# Antibody edits against Replication factor A protein 3

The target is Replication factor A protein 3 from Agaricomycetes, possibly a single domain of it.

Target sequence (residues carry no prefix): MTEHISTRVNSHRLAAYIGRTVRLVGKTLKIQGDTAIVEASDGGQVEIRLPKDPPLTGTYNEIIGNVIDGSTVKMLMCIDLGSDLDMKLVDDMVELTHDPKFHEKMFT

Starting antibody Fv (heavy chain H: and light chain L:, each numbered sequentially): VH: QVQLQESGPGLVKPSETLSLTCTVSGFSVSAYAVHWVRQAPGKGLEWLGVIRYAGKTNYNTPFTSRLTISVDTSKNQFSLKLSSVTAADTAVYYCARGTAVEIDHWGQGTLVTVSS VL: EIVLTQSPDFQSVTPKEKVTITCRASQSVSGSLHWYQQKPDQSPKLLIKTKSTLESGIPSRFSGSGSGTDFTLTINSLEAEDAATYYCQQKTQFLSTFGQGTKLEIK

Computed backbone of the complex, before any changes:
């Protein structure tokens, strides 16, 4: 059972998770006021609505937040992943966790 | 099934406003974006702009003063208005669905001719 | 702001030959470089997304590669039905641009 684990997503998958809490790995491209633009592991750009606390601190972060729409996430917290990350590898891992064949074998 | 269909008058007089509608189905308008792209006869694709979820818009720089893109979510309709048109605005106009990454579905396009 | 320049503008090609089309960006493009095919009197069709990923239903003779500012679309063993105009596209910070197009004709 994975009912209490936030699902990891890339930008393509946000639309399926509207209203839910997800984990999104992103590279910060721009921060302006209470919003940021990040590049997700699949290359899509996602607008992040930033809380007062905690701040978005890294170049690469795992953003935990509520999906507002197919291009917007309201951030709840983040995990700093540093300044050097293989985003293609991240994206492959995200897609693997959504493969029904792989998920079924891993979690049954 | 994702579908987009452009509609509107095929002829517009110079200095008037070009107005088009894009009716969509098969997806949630809050989950995707709609782009407008045009193509003058014999020419390449020209990106005009996009409207995202709560009506946020981004326009190609040459069009910021003339272009308005909007959505009526109750009708699943997007609109394009381009003011003060000239013959240079004669083109096939497309609406297209976009993800955060790519444009993945295109309407069939509608020709708009600007002529007296 | 980002200008995409394709090369060549036009190419007449023989079936079964390998064709290479290039797209050069005026600035580095991170992640969102796509290729579209447009046949005469048709809407554009997504061919390759995110530099190298084939869209579902696209023949394997099409491939994409590149990074930074330089990108390539390759058609291995061209077929007559591949006569079309090809466009690259980038998206950066919710703004997008297309290359000027490359027209391929057969024989």

Every structure and binding effect described here is predicted by computer, and none is measured in a laboratory.

## CDR-L1 and CDR-H3

L:S30 forms a hydrogen bond with the target's E39. What does L:S30Y do?

Predicted affinity is far lower than that of the starting design, which remains the parent sequence, the best so far and the basis for the next edit. The variant cannot be placed reliably on the target, so it is only an inference that the ring lacks room in this setting.

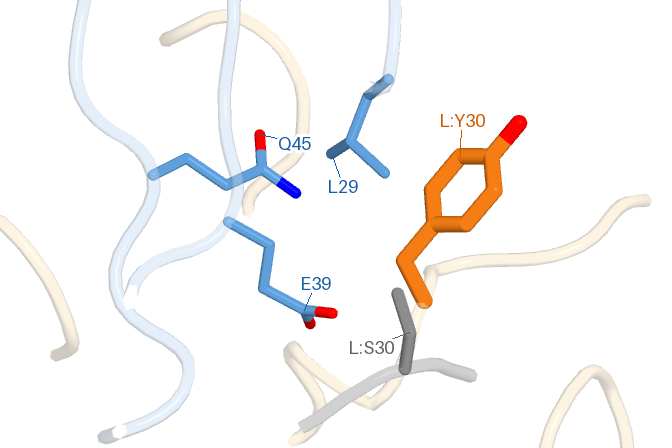
L:S30Y is shown near L29, E39 and Q45, with the old side chain gray, the new one orange and target residues blue. Here and below, any dashes link polar atoms that lie close in one sampled model; only those that persist from model to model count as bonds in the text.

H:E102 lies against H12 and hydrogen-bonds to it. How does H:E102N fare?

It ranks better and joins the parent sequence. H:N102 makes no lasting target contact, and H:T99 and H:V101 also leave H12. In exchange, H:A31 gains a backbone hydrogen bond with G70, H:A100 meets S71, and L:S32 hydrogen-bonds to Q45. Releasing H12 may let the loops settle better elsewhere.

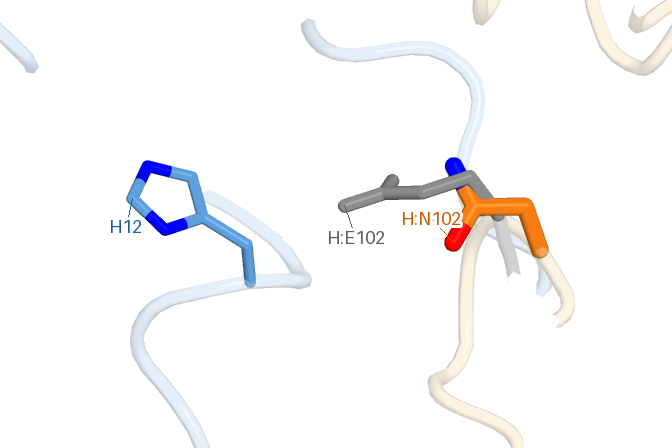
H:E102N is shown beside the target's H12.

## CDR-H2 and the light-chain rim

H:R52 forms a salt bridge with E47 and a hydrogen bond with T72. What follows from H:R52K?

The variant ranks far worse, with no dependable binding geometry. Lysine keeps the positive charge, which suggests that arginine's reach and its fan of hydrogen-bond donors also matter.

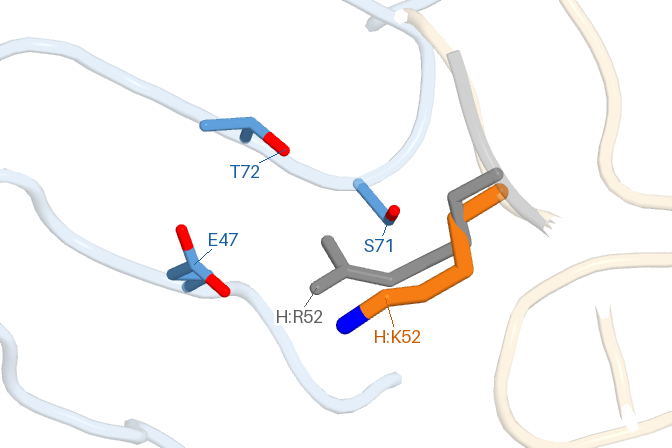
H:R52K is laid onto the earlier design's pose, near E47, S71 and T72.

The ring of H:Y53 rests on I68 and D69. What is the effect of H:Y53Q?

The predicted effect is strongly negative, and the new contacts are uncertain. A flexible amide probably cannot replace the broad surface that tyrosine offers I68.

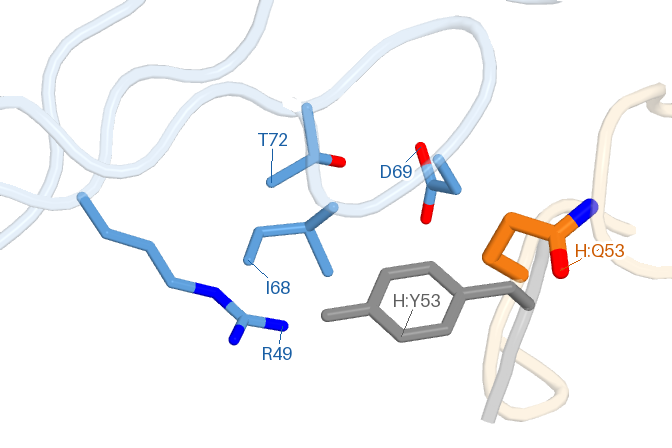
H:Y53Q appears with R49, I68, D69 and T72.

H:R52Y puts an aromatic ring in place of the arginine that engages E47 and T72. How does it rank?

It underperforms badly in silico and yields no trustworthy placement. Tyrosine can donate a hydrogen bond, but the missing charge opposite E47 is a likely cost.

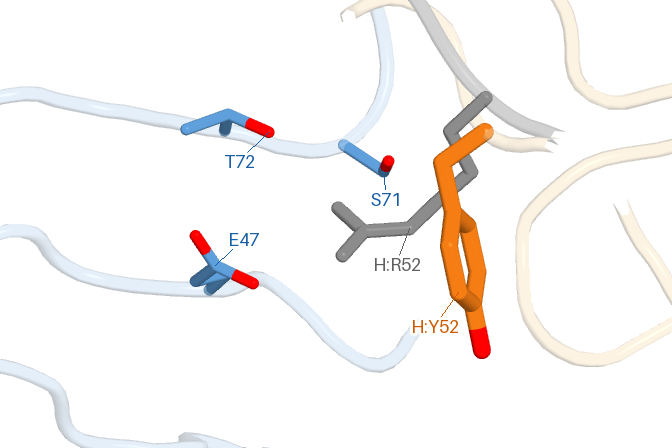
H:R52Y is overlaid on the earlier design's pose, beside E47, S71 and T72.

In the parent sequence, L:S30 now only grazes L29 and E39. What happens with L:S30G?

Predicted affinity is about the same, and serine stays. Glycine holds no regular contact, and the hydrogen bonds from L:G31 to E39 and L:S32 to Q45 disappear. H:K56 also moves clear of the like-charged R49, which may offset those losses.

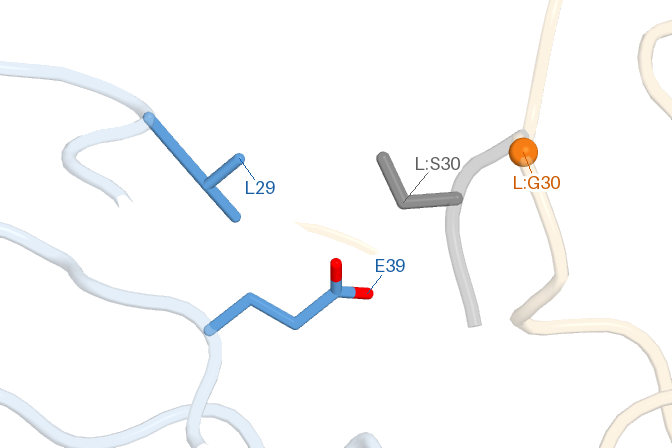
L:S30G is drawn with L29 and E39.

L:Q93 touches I37, and its backbone hydrogen-bonds to Q45. What does L:Q93E change?

The ranking hardly moves, so the edit is not kept. Glutamate retains both contacts and adds a salt bridge with K30. The cost of drawing two charges out of water may cancel their attraction.

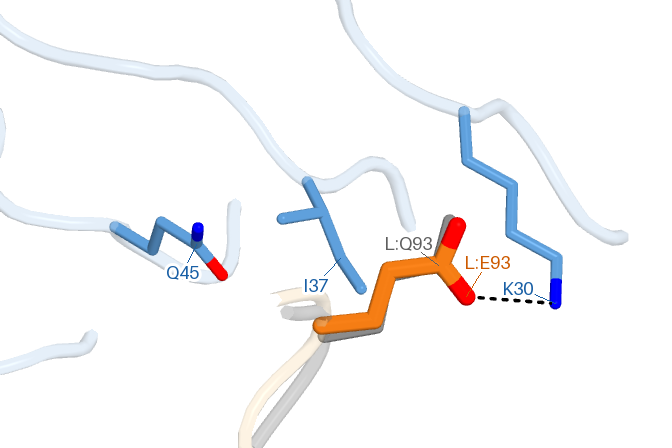
L:Q93E is shown among K30, I37 and Q45.

H:R52N gives the partner of E47 and T72 an amide side chain. What is the result?

The edit is predicted to destabilize the complex greatly, and no reliable arrangement emerges. Asparagine is neutral and probably too short to span arginine's contacts.

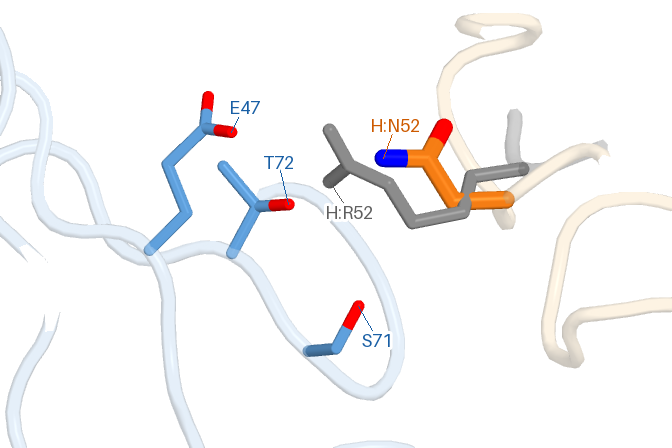
H:R52N is superimposed on the earlier design's pose, with E47, S71 and T72.

## The loops around Q45 and G70

H:A100 nestles against G44 and S71 and shares a backbone hydrogen bond with Q45. How does H:A100S compare?

It ranks worse. Serine keeps the backbone bond but trades the G44 and S71 contacts for packing and hydrogen bonds with S11. The new bonds apparently do not repay the loss of a snug nonpolar fit.

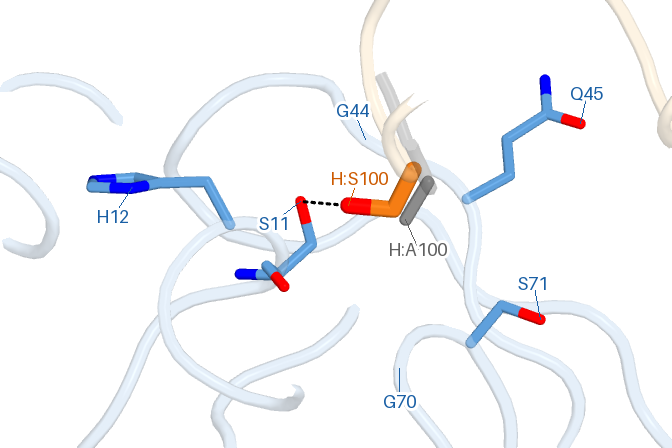
H:A100S is surrounded by S11, H12, G44, Q45, G70 and S71.

What happens when the same alanine, next to G44, Q45 and S71, undergoes H:A100F?

Predicted affinity is much lower, and the binding geometry is unresolved. A phenyl ring probably cannot fit so close to the target's backbone. Taken with the serine result, this points to a site that prefers something both small and nonpolar.

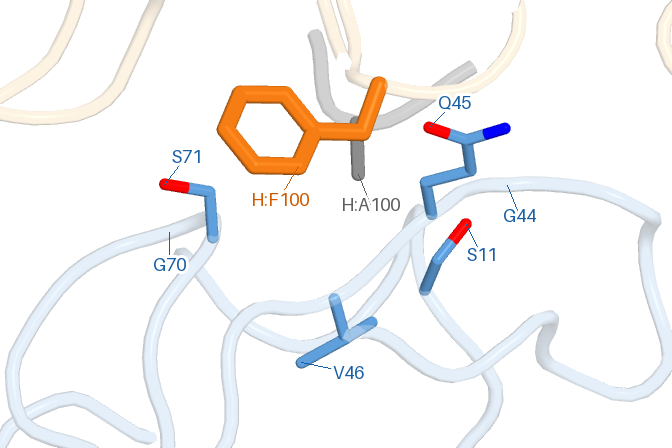
H:A100F appears with S11, G44, Q45, V46, G70 and S71.

L:S30 brushes L29 and E39, while the backbone of L:K91 hydrogen-bonds to Q45. What do L:S30Y and L:K91S do together?

The pair outperforms the parent sequence by a wide margin in silico, and both edits are carried forward. L:Y30 lies against L29 and E39, L:S91 only skims Q45, and the antibody shifts on the target. H:Y53 moves from D69 to R49, H:T99 meets G70, and the H:A100 backbone hydrogen-bonds to S71. H:A31 loses its bond to G70, and H:Y32 leaves A15.

Removing the long lysine may allow a placement that accommodates the tyrosine, which fares so poorly in the first round. However, L:K91S is untested alone and H:E102N is now present too, so neither edit can take sole credit.

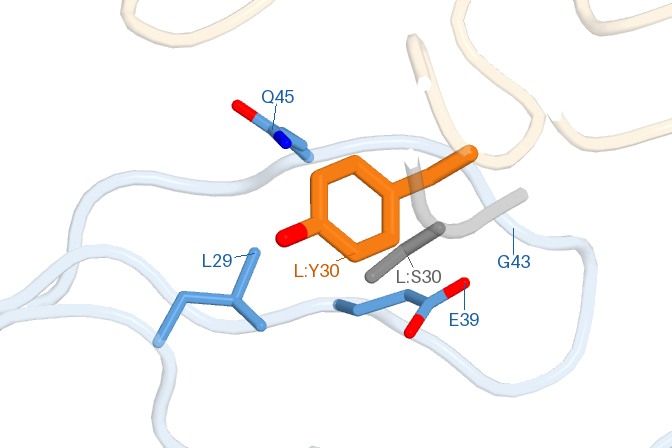
L:S30Y is shown with L29, E39, G43 and Q45.

H:T99 now sits against G70. What comes of H:T99I?

The predicted effect is large and negative, with no credible placement to inspect. Isoleucine is bulkier and lacks the hydroxyl, so it may crowd G70 or disturb the antibody's own loop.

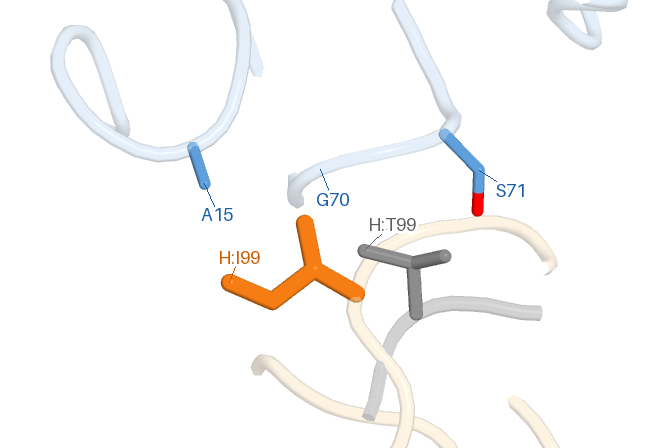
H:T99I is laid onto the earlier design's pose, near A15, G70 and S71.

H:A31 is in contact with I18. How does H:A31S perform?

It ranks about level with the parent sequence, which keeps alanine. Serine touches I18 as well, and its hydroxyl seems to add little.

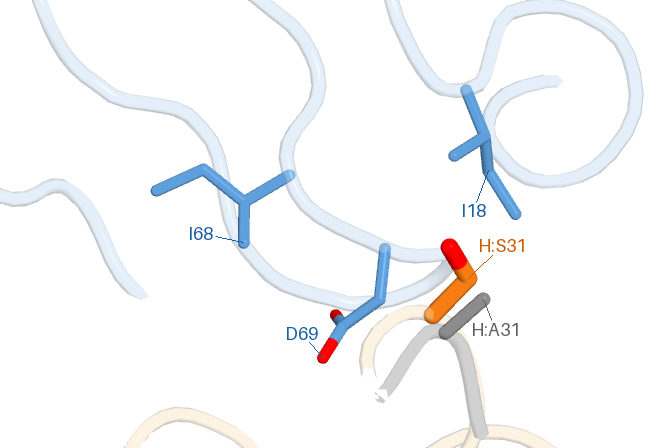
H:A31S is drawn beside I18, I68 and D69.

## CDR-L3, CDR-L2 and the E47 site

L:Q93 still leans on I37 and bonds to Q45 through its backbone. What does L:Q93F do?

Predicted affinity is higher, and the edit enters the parent sequence. Phenylalanine keeps the backbone bond and covers L29, K30 and I37. Elsewhere, L:T50 gains contact with G43 while L:T92 eases off Q45. The ring probably suits the nonpolar patch formed by leucine, isoleucine and the lysine's carbon chain, where glutamate's salt bridge brings no gain in an earlier round.

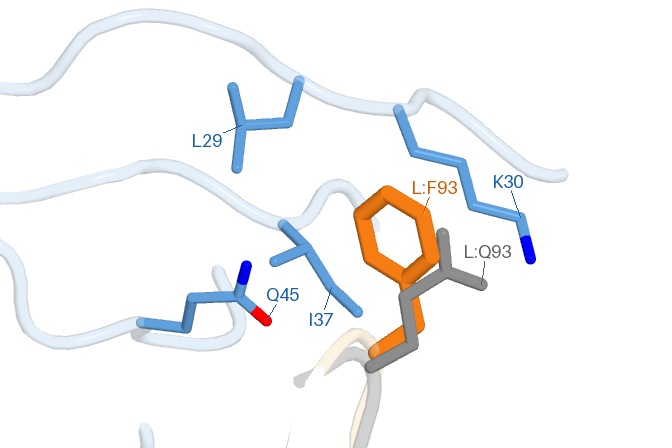
L:Q93F appears with L29, K30, I37 and Q45.

L:T50 rests against D42 and G43. What is the outcome of L:T50H?

The predicted effect is roughly neutral, and threonine stays. Histidine instead hydrogen-bonds to S11 and touches G44, while L:S32 comes against Q45. This looks like an even exchange of contacts.

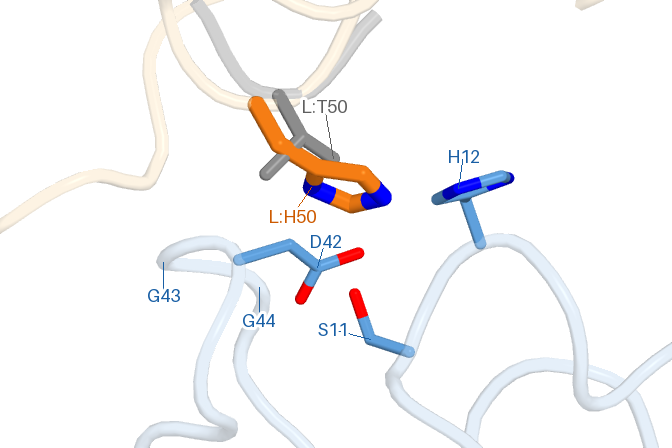
L:T50H is shown among S11, H12, D42, G43 and G44.

H:R52 retains its salt bridge with E47 in the shifted complex. How does H:R52L rank?

It ranks far worse. Leucine finds no consistent partner, and the neighbouring H:Y53 loses its hydrogen bond to E47 and its contact with T72. Arginine therefore seems to help position the loop as well as pair with the acid.

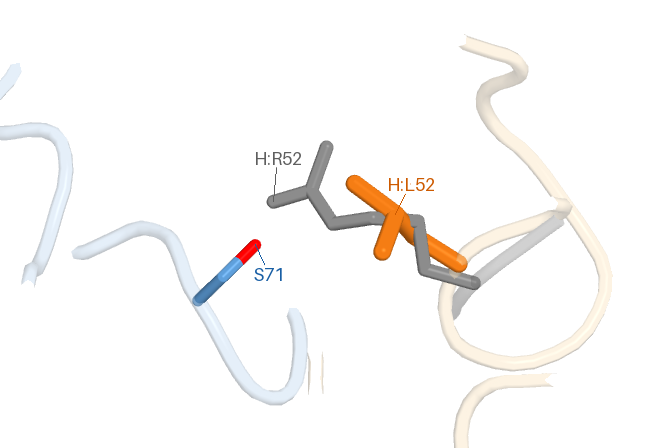
H:R52L is shown near S71, with the old binder laid onto the new pose.

L:T92 has only a glancing contact with Q45. What follows from L:T92N?

Predicted affinity is essentially unchanged, and the edit is left out. Asparagine hydrogen-bonds to Q45, but that bond may merely replace one with water.

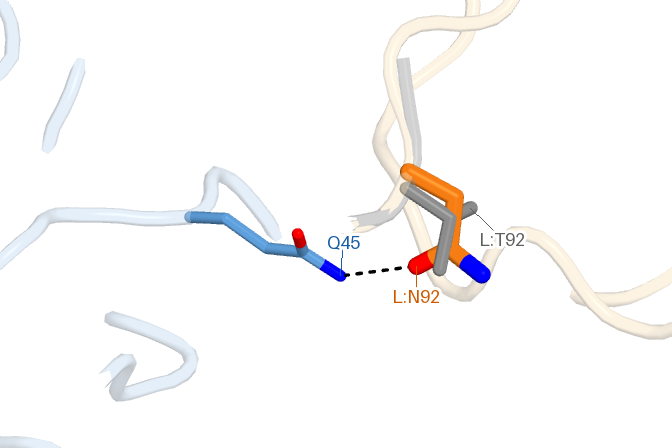
L:T92N is drawn next to Q45.

L:K51 just reaches D42 and G43. What is the effect of L:K51Y?

The variant performs about equally in silico, so lysine remains. Tyrosine meets the same residues just as lightly, and L:T50 loses contact with D42. The position is probably too peripheral for this swap to matter.

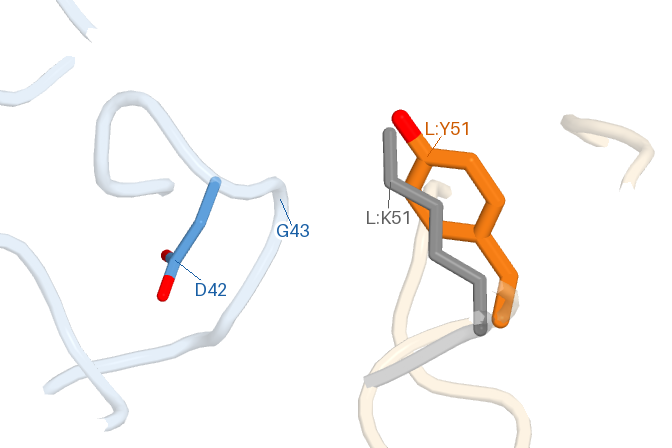
L:K51Y appears beside D42 and G43.

## The whole interface

The best design of the series carries H:E102N, L:S30Y, L:K91S and L:Q93F. It ranks far better than the starting design, and its interface is predicted with confidence.

Final sequence: VH: QVQLQESGPGLVKPSETLSLTCTVSGFSVSAYAVHWVRQAPGKGLEWLGVIRYAGKTNYNTPFTSRLTISVDTSKNQFSLKLSSVTAADTAVYYCARGTAVNIDHWGQGTLVTVSS VL: EIVLTQSPDFQSVTPKEKVTITCRASQSVYGSLHWYQQKPDQSPKLLIKTKSTLESGIPSRFSGSGSGTDFTLTINSLEAEDAATYYCQQSTFFLSTFGQGTKLEIK

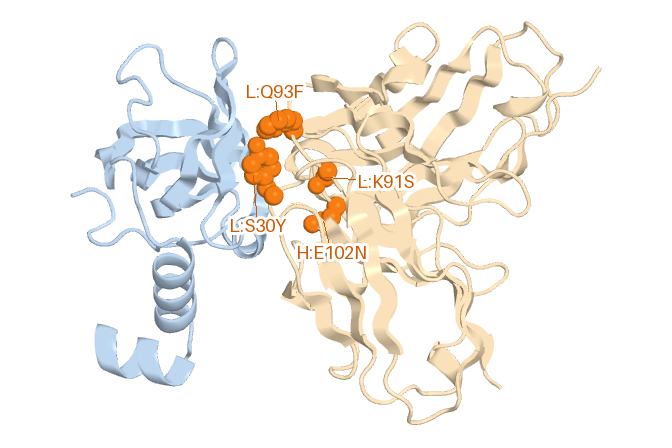
The final complex shows the target in pale blue and the binder in pale orange, with side chains that differ from the start as orange spheres.

On the heavy chain, the predictions favor an anchor at E47, built from salt bridges with H:R52 and H:K56 and a hydrogen bond from H:Y53, whose ring covers R49, I68 and T72. Arginine is strongly preferred at H:52, even over lysine, and tyrosine over glutamine at H:53. Near G70 and S71, the preference is for compact residues, H:T99 and H:A100, while the neutral H:N102 ranks above glutamate.

On the light chain, they favor aromatic surface: L:F93 over L29, K30 and I37, and L:Y30 over L29 and E39, the latter supported only alongside L:S91 and H:N102. The unedited L:F94 adds contact with Q45, E47 and S71.

The predictions argue against replacing H:R52 or H:Y53, adding bulk at H:99 or H:100, or making H:100 polar. The swaps at H:31, L:50, L:51 and L:92 make little difference, and an extra hydrogen bond or salt bridge does not by itself raise predicted affinity.